Biochemist: Which surface of the target does this minibinder cover?

Structural biologist: A largely hydrophobic face of a putative Crp/Fnr family transcriptional regulator from cyanobacteria. It consists of a long helical stretch and a short helical segment beside it, and the binder lays two helices across it. The structures and outcomes here all come from computation, so effects on binding are presumably reasonable guesses rather than measurements.

Biochemist: The target sequence is MKKVLFLFGELNDDDLDWIIARGQLEKISPNTILIEQDQPIDKLYILLKGQVEVLRTDQDSTQVIAKGGSGEVFGEMSFIDNLLPSATVKATENSVVLSIPCLQLADRLNQDIGFSSRFYRAITLFLSSRLRHTLKNLAYNPKEEEKEDIEPQNLPPAFLDVLPFAEARFDWLLRRVNNHI

The starting binder is MKKEALEILRELFKALKKDVENALDKAKKNDGDDEDDIEGLKAILSAIDDAEQELDALMKIFEEEEKKKKKKH

Co-folded model of the target and the binder:
């Protein structure tokens, strides 16, 4: 399940309107670096269209450690933990992102307790679901490699009830972007 | 491997807890904030505490597996 659906399941319409109003739609060429390993970030990104690779460079060796498409969110972990990114995010094709300035997001979280509550709940749900997925894999199949994507069955029933709504809201955003671009 | 991923999650939960605690402290100082939103932040702190307990249990499983490997060798 894509990270954006956790946000779109927990955030309300006013929250999303704020994100869209403060964000910037950016057309991204192939090979553009959105987030650079060990460099400060100033924006979070929601990937709307296209593809990225996640790269890690260790002692002159660079590896592709993940790939991402529409609905992936980048920069949110560095925003939360205040650590430099451990990997580079690079577009591999013509892409469209919604970029959200970190300073404005931090100001909103500081000023609007409701937005803070919903945003932090989305992040907590995502992280908790990843942890429970790891526990389940250890109990039933300890030799199998863990998948990074969270499957819907590992989510609380209350969140599963809102998941179709979150998907519809993201689809609405994609349609709006297609009409505006 | 799995241990490294769990340590990353531990640090993220710690940072998230700090952010939620800061938001809650600020909300308690502001009389205009909605009580439902304050209770929401408290529930998130409880969920983070539960997740940290689950994480500690999982880390113990990895520690026990490492000890078993050393004893077999």
């Amino acid at each position: 399940m894509k990270k954006v659906l956790f946000l779109f399941g927990e955030l309300n319409d006013d929250d999303l309107d704020w994100i869209i109003a403060r964000g910037q739609l950016e057309k991204i060429s192939p090979n553009t670096i959105l987030i650079e390993q060990d460099q400060p970030i100033d924006k979070l990104y929601i990937l709307l269209k296209g593809q990225v690779e996640v790269l890690r460079t260790d002692q002159d060796s660079t590896q592709v450690i993940a790939k991402g498409g529409s609905g992936e969110v980048f920069g949110e972990m560095s925003f939360i933990d205040n650590l430099l990114p451990s990997a580079t995010v690079k577009a591999t094709e013509n892409s469209v992102v919604l970029s959200i300035p970190c300073l404005q997001l931090a100001d909103r979280l500081n000023q609007d307790i409701g937005f803070s509550s919903r945003f932090y709940r989305a992040i907590t749900l995502f992280l908790s679901s990843r942890l429970r997925h790891t526990l389940k894999n250890l109990a039933y199949n300890p030799k199998e490699e863990e998948k990074e994507d969270i499957e819907p069955q590992n989510l609380p029933p209350a969140f599963l009830d809102v998941l179709p709504f979150a998907e519809a809201r993201f689809d609405w955003l994609l349609r709006r972007v297609n009409n505006h671009i | 491997m799995k241990k490294e991923a769990l340590e990353i999650l531990r640090e993220l939960f710690k940072a998230l807890k700090k952010d939620v605690e800061n938001a809650l402290d600020k909300a308690k100082k502001n009389d205009g904030d909605d009580e439902d939103d304050i209770e929401g932040l408290k529930a998130i702190l409880s969920a983070i505490d539960d997740a940290e307990q689950e994480l500690d249990a999982l880390m113990k499983i990895f520690e026990e597996e490492e000890k078993k490997k050393k004893k077999k060798h």

How do they fit together?

Structural biologist: On the binder's first helix, Leu12, Ala15 and Leu16 meet the short segment, which carries the target's Met77, Ile80 and Asp81. The rest of the interface mostly follows the long stretch, from the target's Ile113 past Tyr120 to Leu138. This starting design is the current lead until something outranks it.

Biochemist: What happens with Leu12Val + Ala27Gln + Leu41Lys?

Structural biologist: That design is predicted to bind far worse. In the current lead, Leu12 rests against the target's Met77, Asp81 and Leu127, while Ala27 and Leu41 share its Ile113. The variant has no reliable pose, so its contacts are unknown. Shortening one nonpolar side chain and making two others polar plausibly weakens both patches, but I can't apportion the blame.

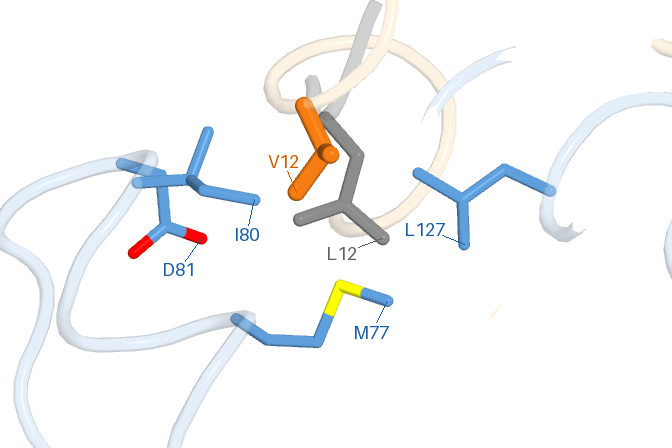
Leu12Val near the target's Met77, Ile80, Asp81 and Leu127, with the old side chain gray, the new one orange and target residues blue. These views use one predicted model apiece and draw its polar contacts as dashes; the text follows the consensus of the predictions, so the two can differ.

Biochemist: And Ala15Ser + Leu16Lys + Glu54Ala?

Structural biologist: It is far less likely to bind, by the model, and cannot be placed with confidence. Ala15 normally touches the target's Ile80 and Asp81, and Leu16 sits among its Ile80, Tyr120, Ile123 and Thr124. Glu54 only grazes the target. Burying a charged lysine in Leu16's mostly nonpolar surroundings would be costly, which makes it my suspect, though it isn't isolated.

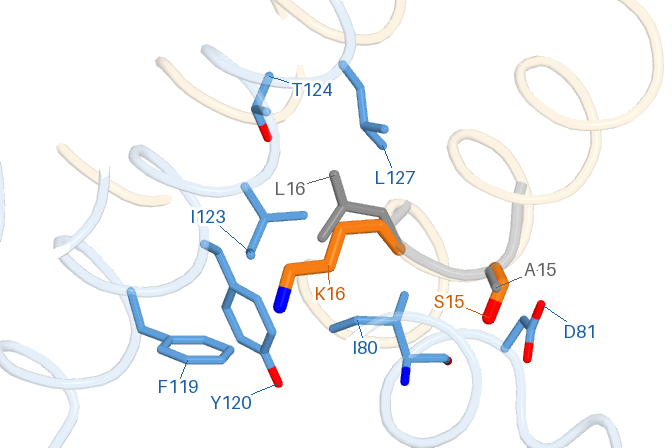
Leu16Lys and Ala15Ser, laid onto the earlier design's pose, with target residues including Ile80, Asp81, Tyr120 and Ile123.

Biochemist: What about Glu54Asp alone?

Structural biologist: It is predicted to be neutral. On the second helix, Glu54 brushes the target's Leu131, Arg132 and Leu135. Aspartate keeps the charge and settles against the two leucines, while the binder's Leu16 loses touch with the target's Ile80. The current lead stays.

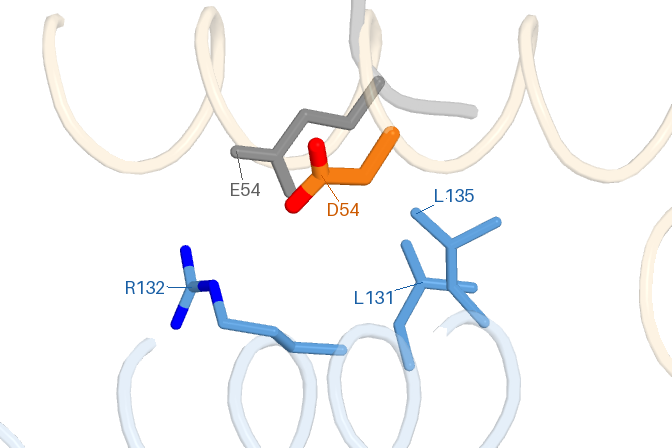
Glu54Asp beside the target's Leu131, Arg132 and Leu135.

Biochemist: How does the same substitution fare at Glu4Asp?

Structural biologist: It ranks about the same. Neither side chain makes a lasting contact with the target from this early position in the first helix, so there is presumably little to gain or lose. Glu4 remains.

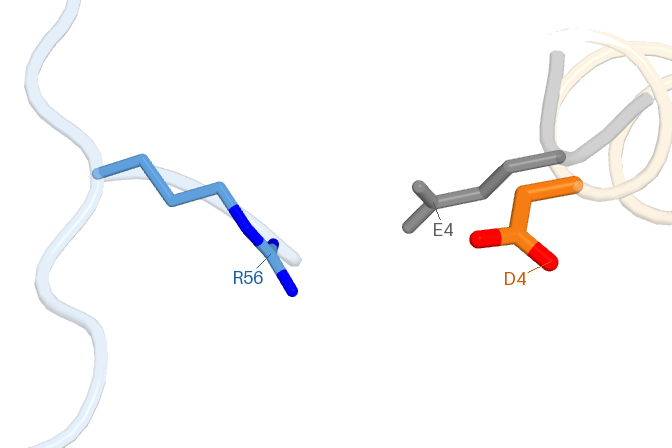
Glu4Asp shown with the target's Arg56.

Biochemist: What does Leu16Thr + Asp33Trp + Ile44Glu do?

Structural biologist: That design is inferior by the score, with no trustworthy pose. Besides making position 16 smaller and more polar, it puts a bulky ring in the binder's loop, where Asp33 touches the target's Ile113. It also replaces Ile44, which lies against the target's Ser117, Tyr120, Arg121 and Thr124. Glutamate might seem a partner for that arginine, but it would give up nonpolar packing in the middle of the interface. Any of these could contribute.

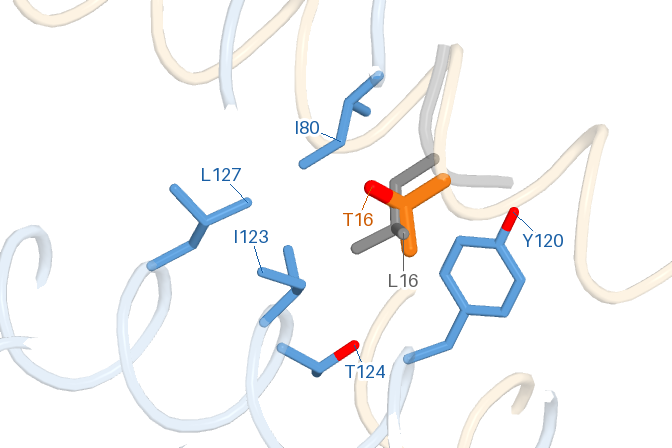
Leu16Thr among the target's Ile80, Tyr120, Ile123, Thr124 and Leu127.

Biochemist: How about Val20Ile + Lys26Glu + Ile38Ala?

Structural biologist: It ranks worse. Ile20 leans on the target's Tyr120 just as valine does, and position 38 skims its Ile113 either way. Glu26 drops lysine's faint contact with the target's Asn110, and the binder's Asp33 comes away from Ile113. These small shifts don't clearly explain the decline.

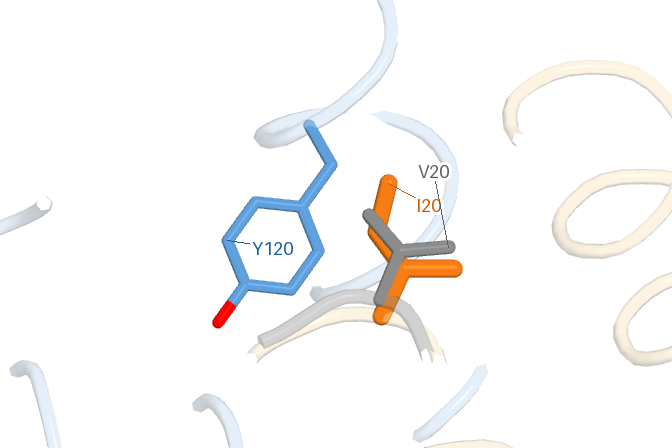
Val20Ile next to the target's Tyr120.

Biochemist: And Ile38Arg + Leu41Tyr + Ile48Phe?

Structural biologist: The combination is predicted to be strongly deleterious. All three lie on the second helix: Leu41 contacts the target's Ile113 and Ser117, while Ile38 and Ile48 lightly touch its Ile113 and Thr124, respectively. Each replacement is larger, so they may crowd the interface or disturb the binder's own packing. With no dependable pose, that remains an inference.

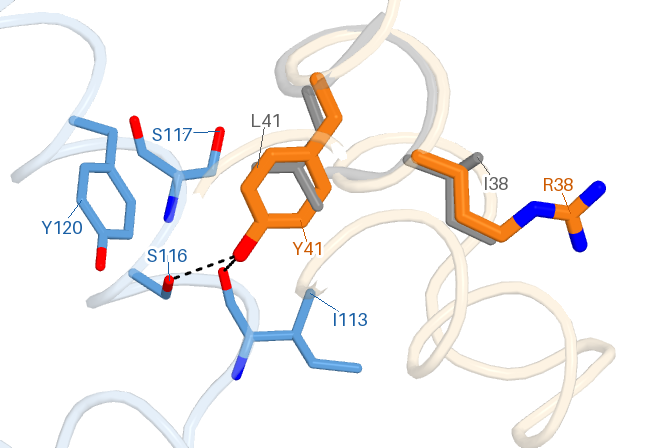
Leu41Tyr and Ile38Arg near the target's Ile113, Ser116, Ser117 and Tyr120.

Biochemist: What comes of Asp19His?

Structural biologist: It is predicted to bind far better and becomes the current lead. Asp19, on the first helix, touches only the target's Tyr120. Histidine keeps that contact, packs against the target's Ile80 and hydrogen bonds to its backbone. A ring that can both pack and donate a hydrogen bond seems well suited to bridging the two target segments. The gain comes even though the binder's Asp33, Asp37 and Leu41 lose contacts around the target's Ile113 and Gly114.

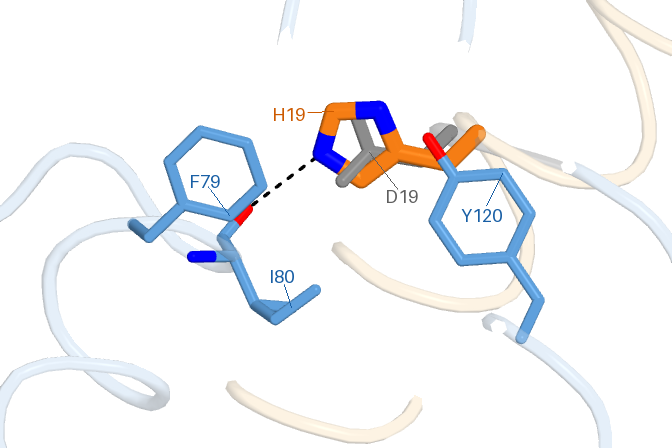
Asp19His with the target's Phe79, Ile80 and Tyr120.

Biochemist: With His19 in place, what about Leu6Trp + Ala15Lys + Lys26Arg?

Structural biologist: That design is less likely to bind, by the model. Leu6 hardly reaches the target's Leu131, whereas tryptophan covers its Leu131, Thr134 and Leu138. Lys15 hydrogen bonds to the backbone of the target's Asp81 but gives up alanine's contact with Ile80. Lys26 already hydrogen bonds to the target's Asn110, and arginine adds bonds to the backbone there and at Leu109. The richer contacts don't account for the result, although losing the close fit at Ile80 might matter.

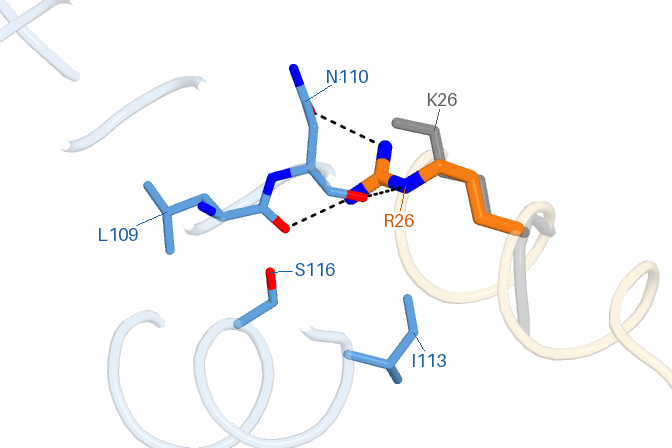
Lys26Arg near the target's Leu109, Asn110, Ile113 and Ser116.

Biochemist: What if the change is Glu54Gln?

Structural biologist: It is level with the current lead by the score. In that lead, Glu54 forms a salt bridge with the target's Arg132. Neutral glutamine loses it and just brushes the target's Leu131 and Leu135. The salt bridge therefore seems worth little, perhaps because water competes for it. We keep glutamate.

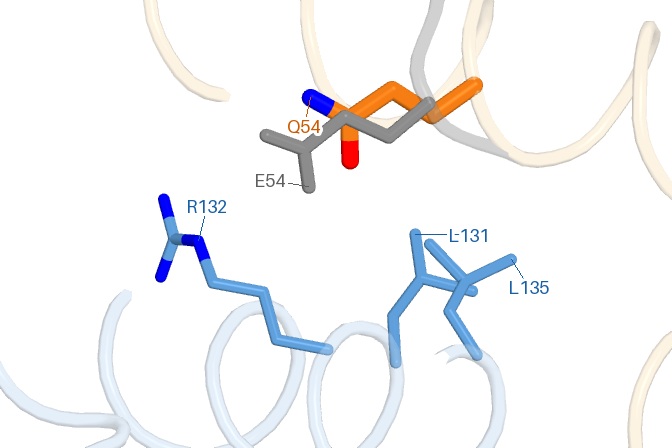
Glu54Gln beside the target's Leu131, Arg132 and Leu135.

Biochemist: And His19Val?

Structural biologist: It is predicted to bind worse. Valine still touches the target's Tyr120, but both the packing and the backbone hydrogen bond at Ile80 disappear. The binder's Leu9, Leu12 and Ala15 also lose contacts, while Asp37 and Leu41 regain some. Aspartate and valine both miss Ile80, which suggests that reaching it is histidine's advantage. His19 stays.

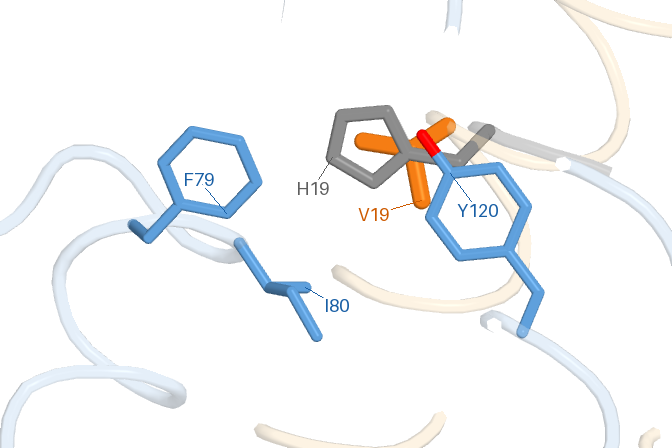
His19Val with the target's Phe79, Ile80 and Tyr120.

Biochemist: How does Leu16Val + Ala51Ser + Leu58Thr compare?

Structural biologist: It is superior by the score, and all three changes carry forward into the current lead. Val16 keeps the target's Tyr120 but lets go of its Ile123 and Thr124. On the second helix, Ser51 turns alanine's glancing contact with the target's Ser128 into a hydrogen bond, and Thr58 keeps the target's Leu135 while losing Leu138. Elsewhere, the binder's Leu9 shifts from the target's Leu127 to Arg130, and Asp37 and Glu54 pick up its Gly114 and Leu135. The new hydrogen bond may help, or smaller side chains may let the helices settle, but no single change can take the credit.

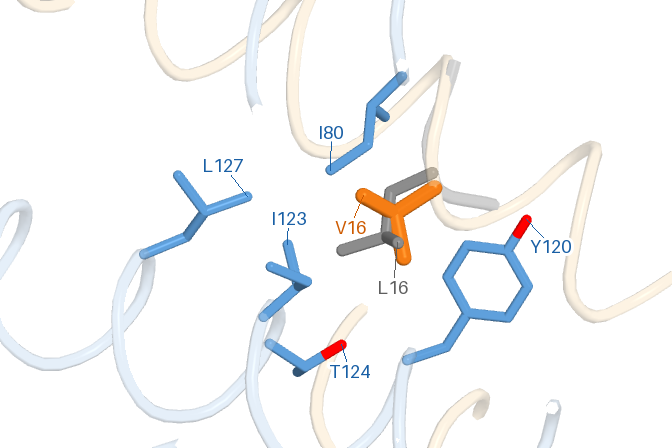
Leu16Val among the target's Ile80, Tyr120, Ile123, Thr124 and Leu127.

Biochemist: What follows from Lys26Arg + Glu54Tyr + Phe62Tyr?

Structural biologist: Together they are predicted to be neutral. Lys26 now only skims the target's Asn110 and Ile113, whereas arginine hydrogen bonds to the backbone of its Leu109 and Asn110. Tyr54 extends glutamate's contact with the target's Leu135 to Leu131, but Tyr62 loses phenylalanine's hold on its Leu138. The effects may cancel or may all be small, and none of the changes is kept.

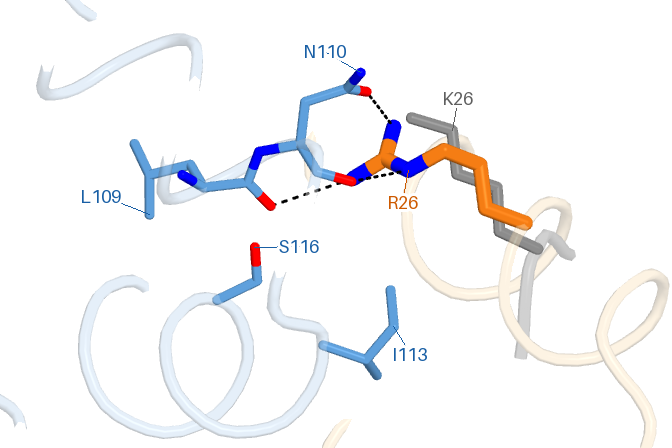
Lys26Arg shown with the target's Leu109, Asn110, Ile113 and Ser116.

Biochemist: And Lys26Arg by itself?

Structural biologist: It ranks no better or worse, so lysine stays. Arginine again rests on the target's Asn110 and makes the same backbone hydrogen bonds. At the rim of the interface, these may barely repay the cost of fixing a flexible side chain. This also hints that the earlier decline with Leu6Trp + Ala15Lys + Lys26Arg came from the other two changes, though that was on a different lead.

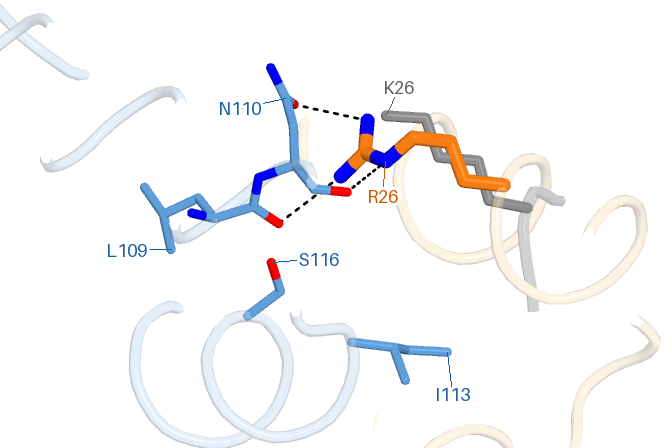
The single change Lys26Arg beside the target's Leu109, Asn110, Ile113 and Ser116.

Biochemist: What does Ile44Val do?

Structural biologist: It is about as likely to bind, by the model. The shorter side chain retains the target's Tyr120 and Arg121 but leaves Ser117 and Thr124. Meanwhile the binder's Ile48 takes up Thr124 and its Leu41 reaches the target's Ile113, so neighbors appear to compensate. Ile44 remains.

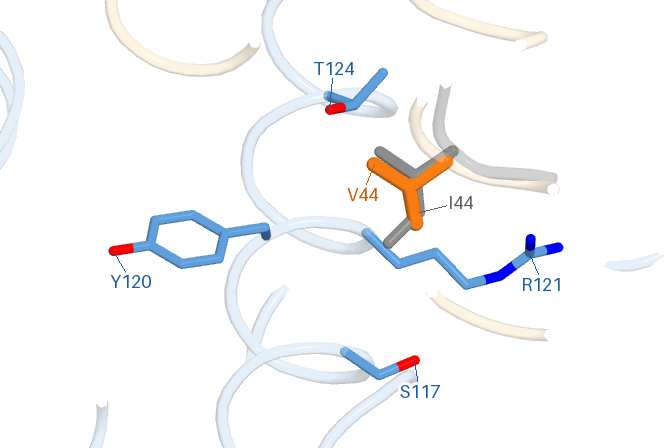
Ile44Val against the target's Ser117, Tyr120, Arg121 and Thr124.

Biochemist: And Leu9Met?

Structural biologist: The change is predicted to be neutral and isn't adopted. Methionine lies against the target's Arg130 and Leu131 as leucine does, while the binder's Asp37 slips off the target's Gly114. Either nonpolar side chain seems adequate at this first-helix position.

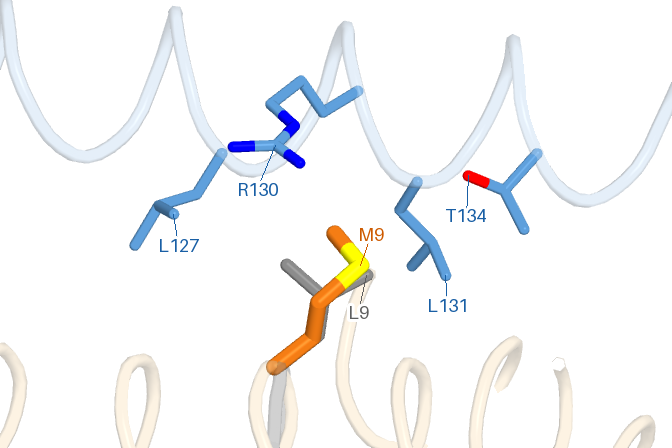
Leu9Met near the target's Leu127, Arg130, Leu131 and Thr134.

Biochemist: Which design comes out best overall?

Structural biologist: The one with Leu16Val + Asp19His + Ala51Ser + Leu58Thr. It is predicted to bind far better than the starting design, with a confidently modelled interface. Its sequence is MKKEALEILRELFKAVKKHVENALDKAKKNDGDDEDDIEGLKAILSAIDDSEQELDATMKIFEEEEKKKKKKH

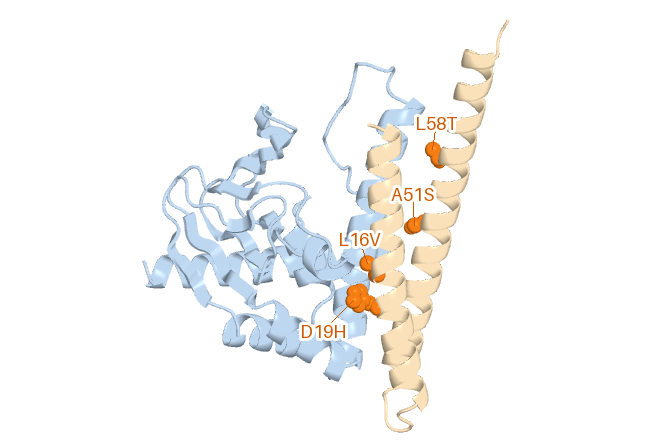
The whole final complex, with the target pale blue, the binder pale orange and side chains that differ from the start as orange spheres.

Biochemist: So what does this target want from a binder?

Structural biologist: Most clearly, the predictions favor histidine at binder position 19, where it packs between the target's Ile80 and Tyr120 and hydrogen bonds to both in the final model. Around it they favor nonpolar side chains of modest size: Leu12 and Ala15 against the target's short segment, Val16 and Val20 on its Tyr120, isoleucine or valine at 44, and leucine or methionine at 9. The binder's Phe13 and Leu55 cover the target's Leu131, though neither is varied here. Ser51, bonding to the target's Ser128, and Thr58 are favored as a set with Val16.

Binder positions 4, 26 and 54 offer little predicted gain from the changes tried, even with added contacts. The predictions disfavor aspartate or valine in place of His19, and combinations that put charge at 16, 41 or 44 or add bulk at 38, 41 and 48, though those warnings apply to groups of changes rather than to any one alone.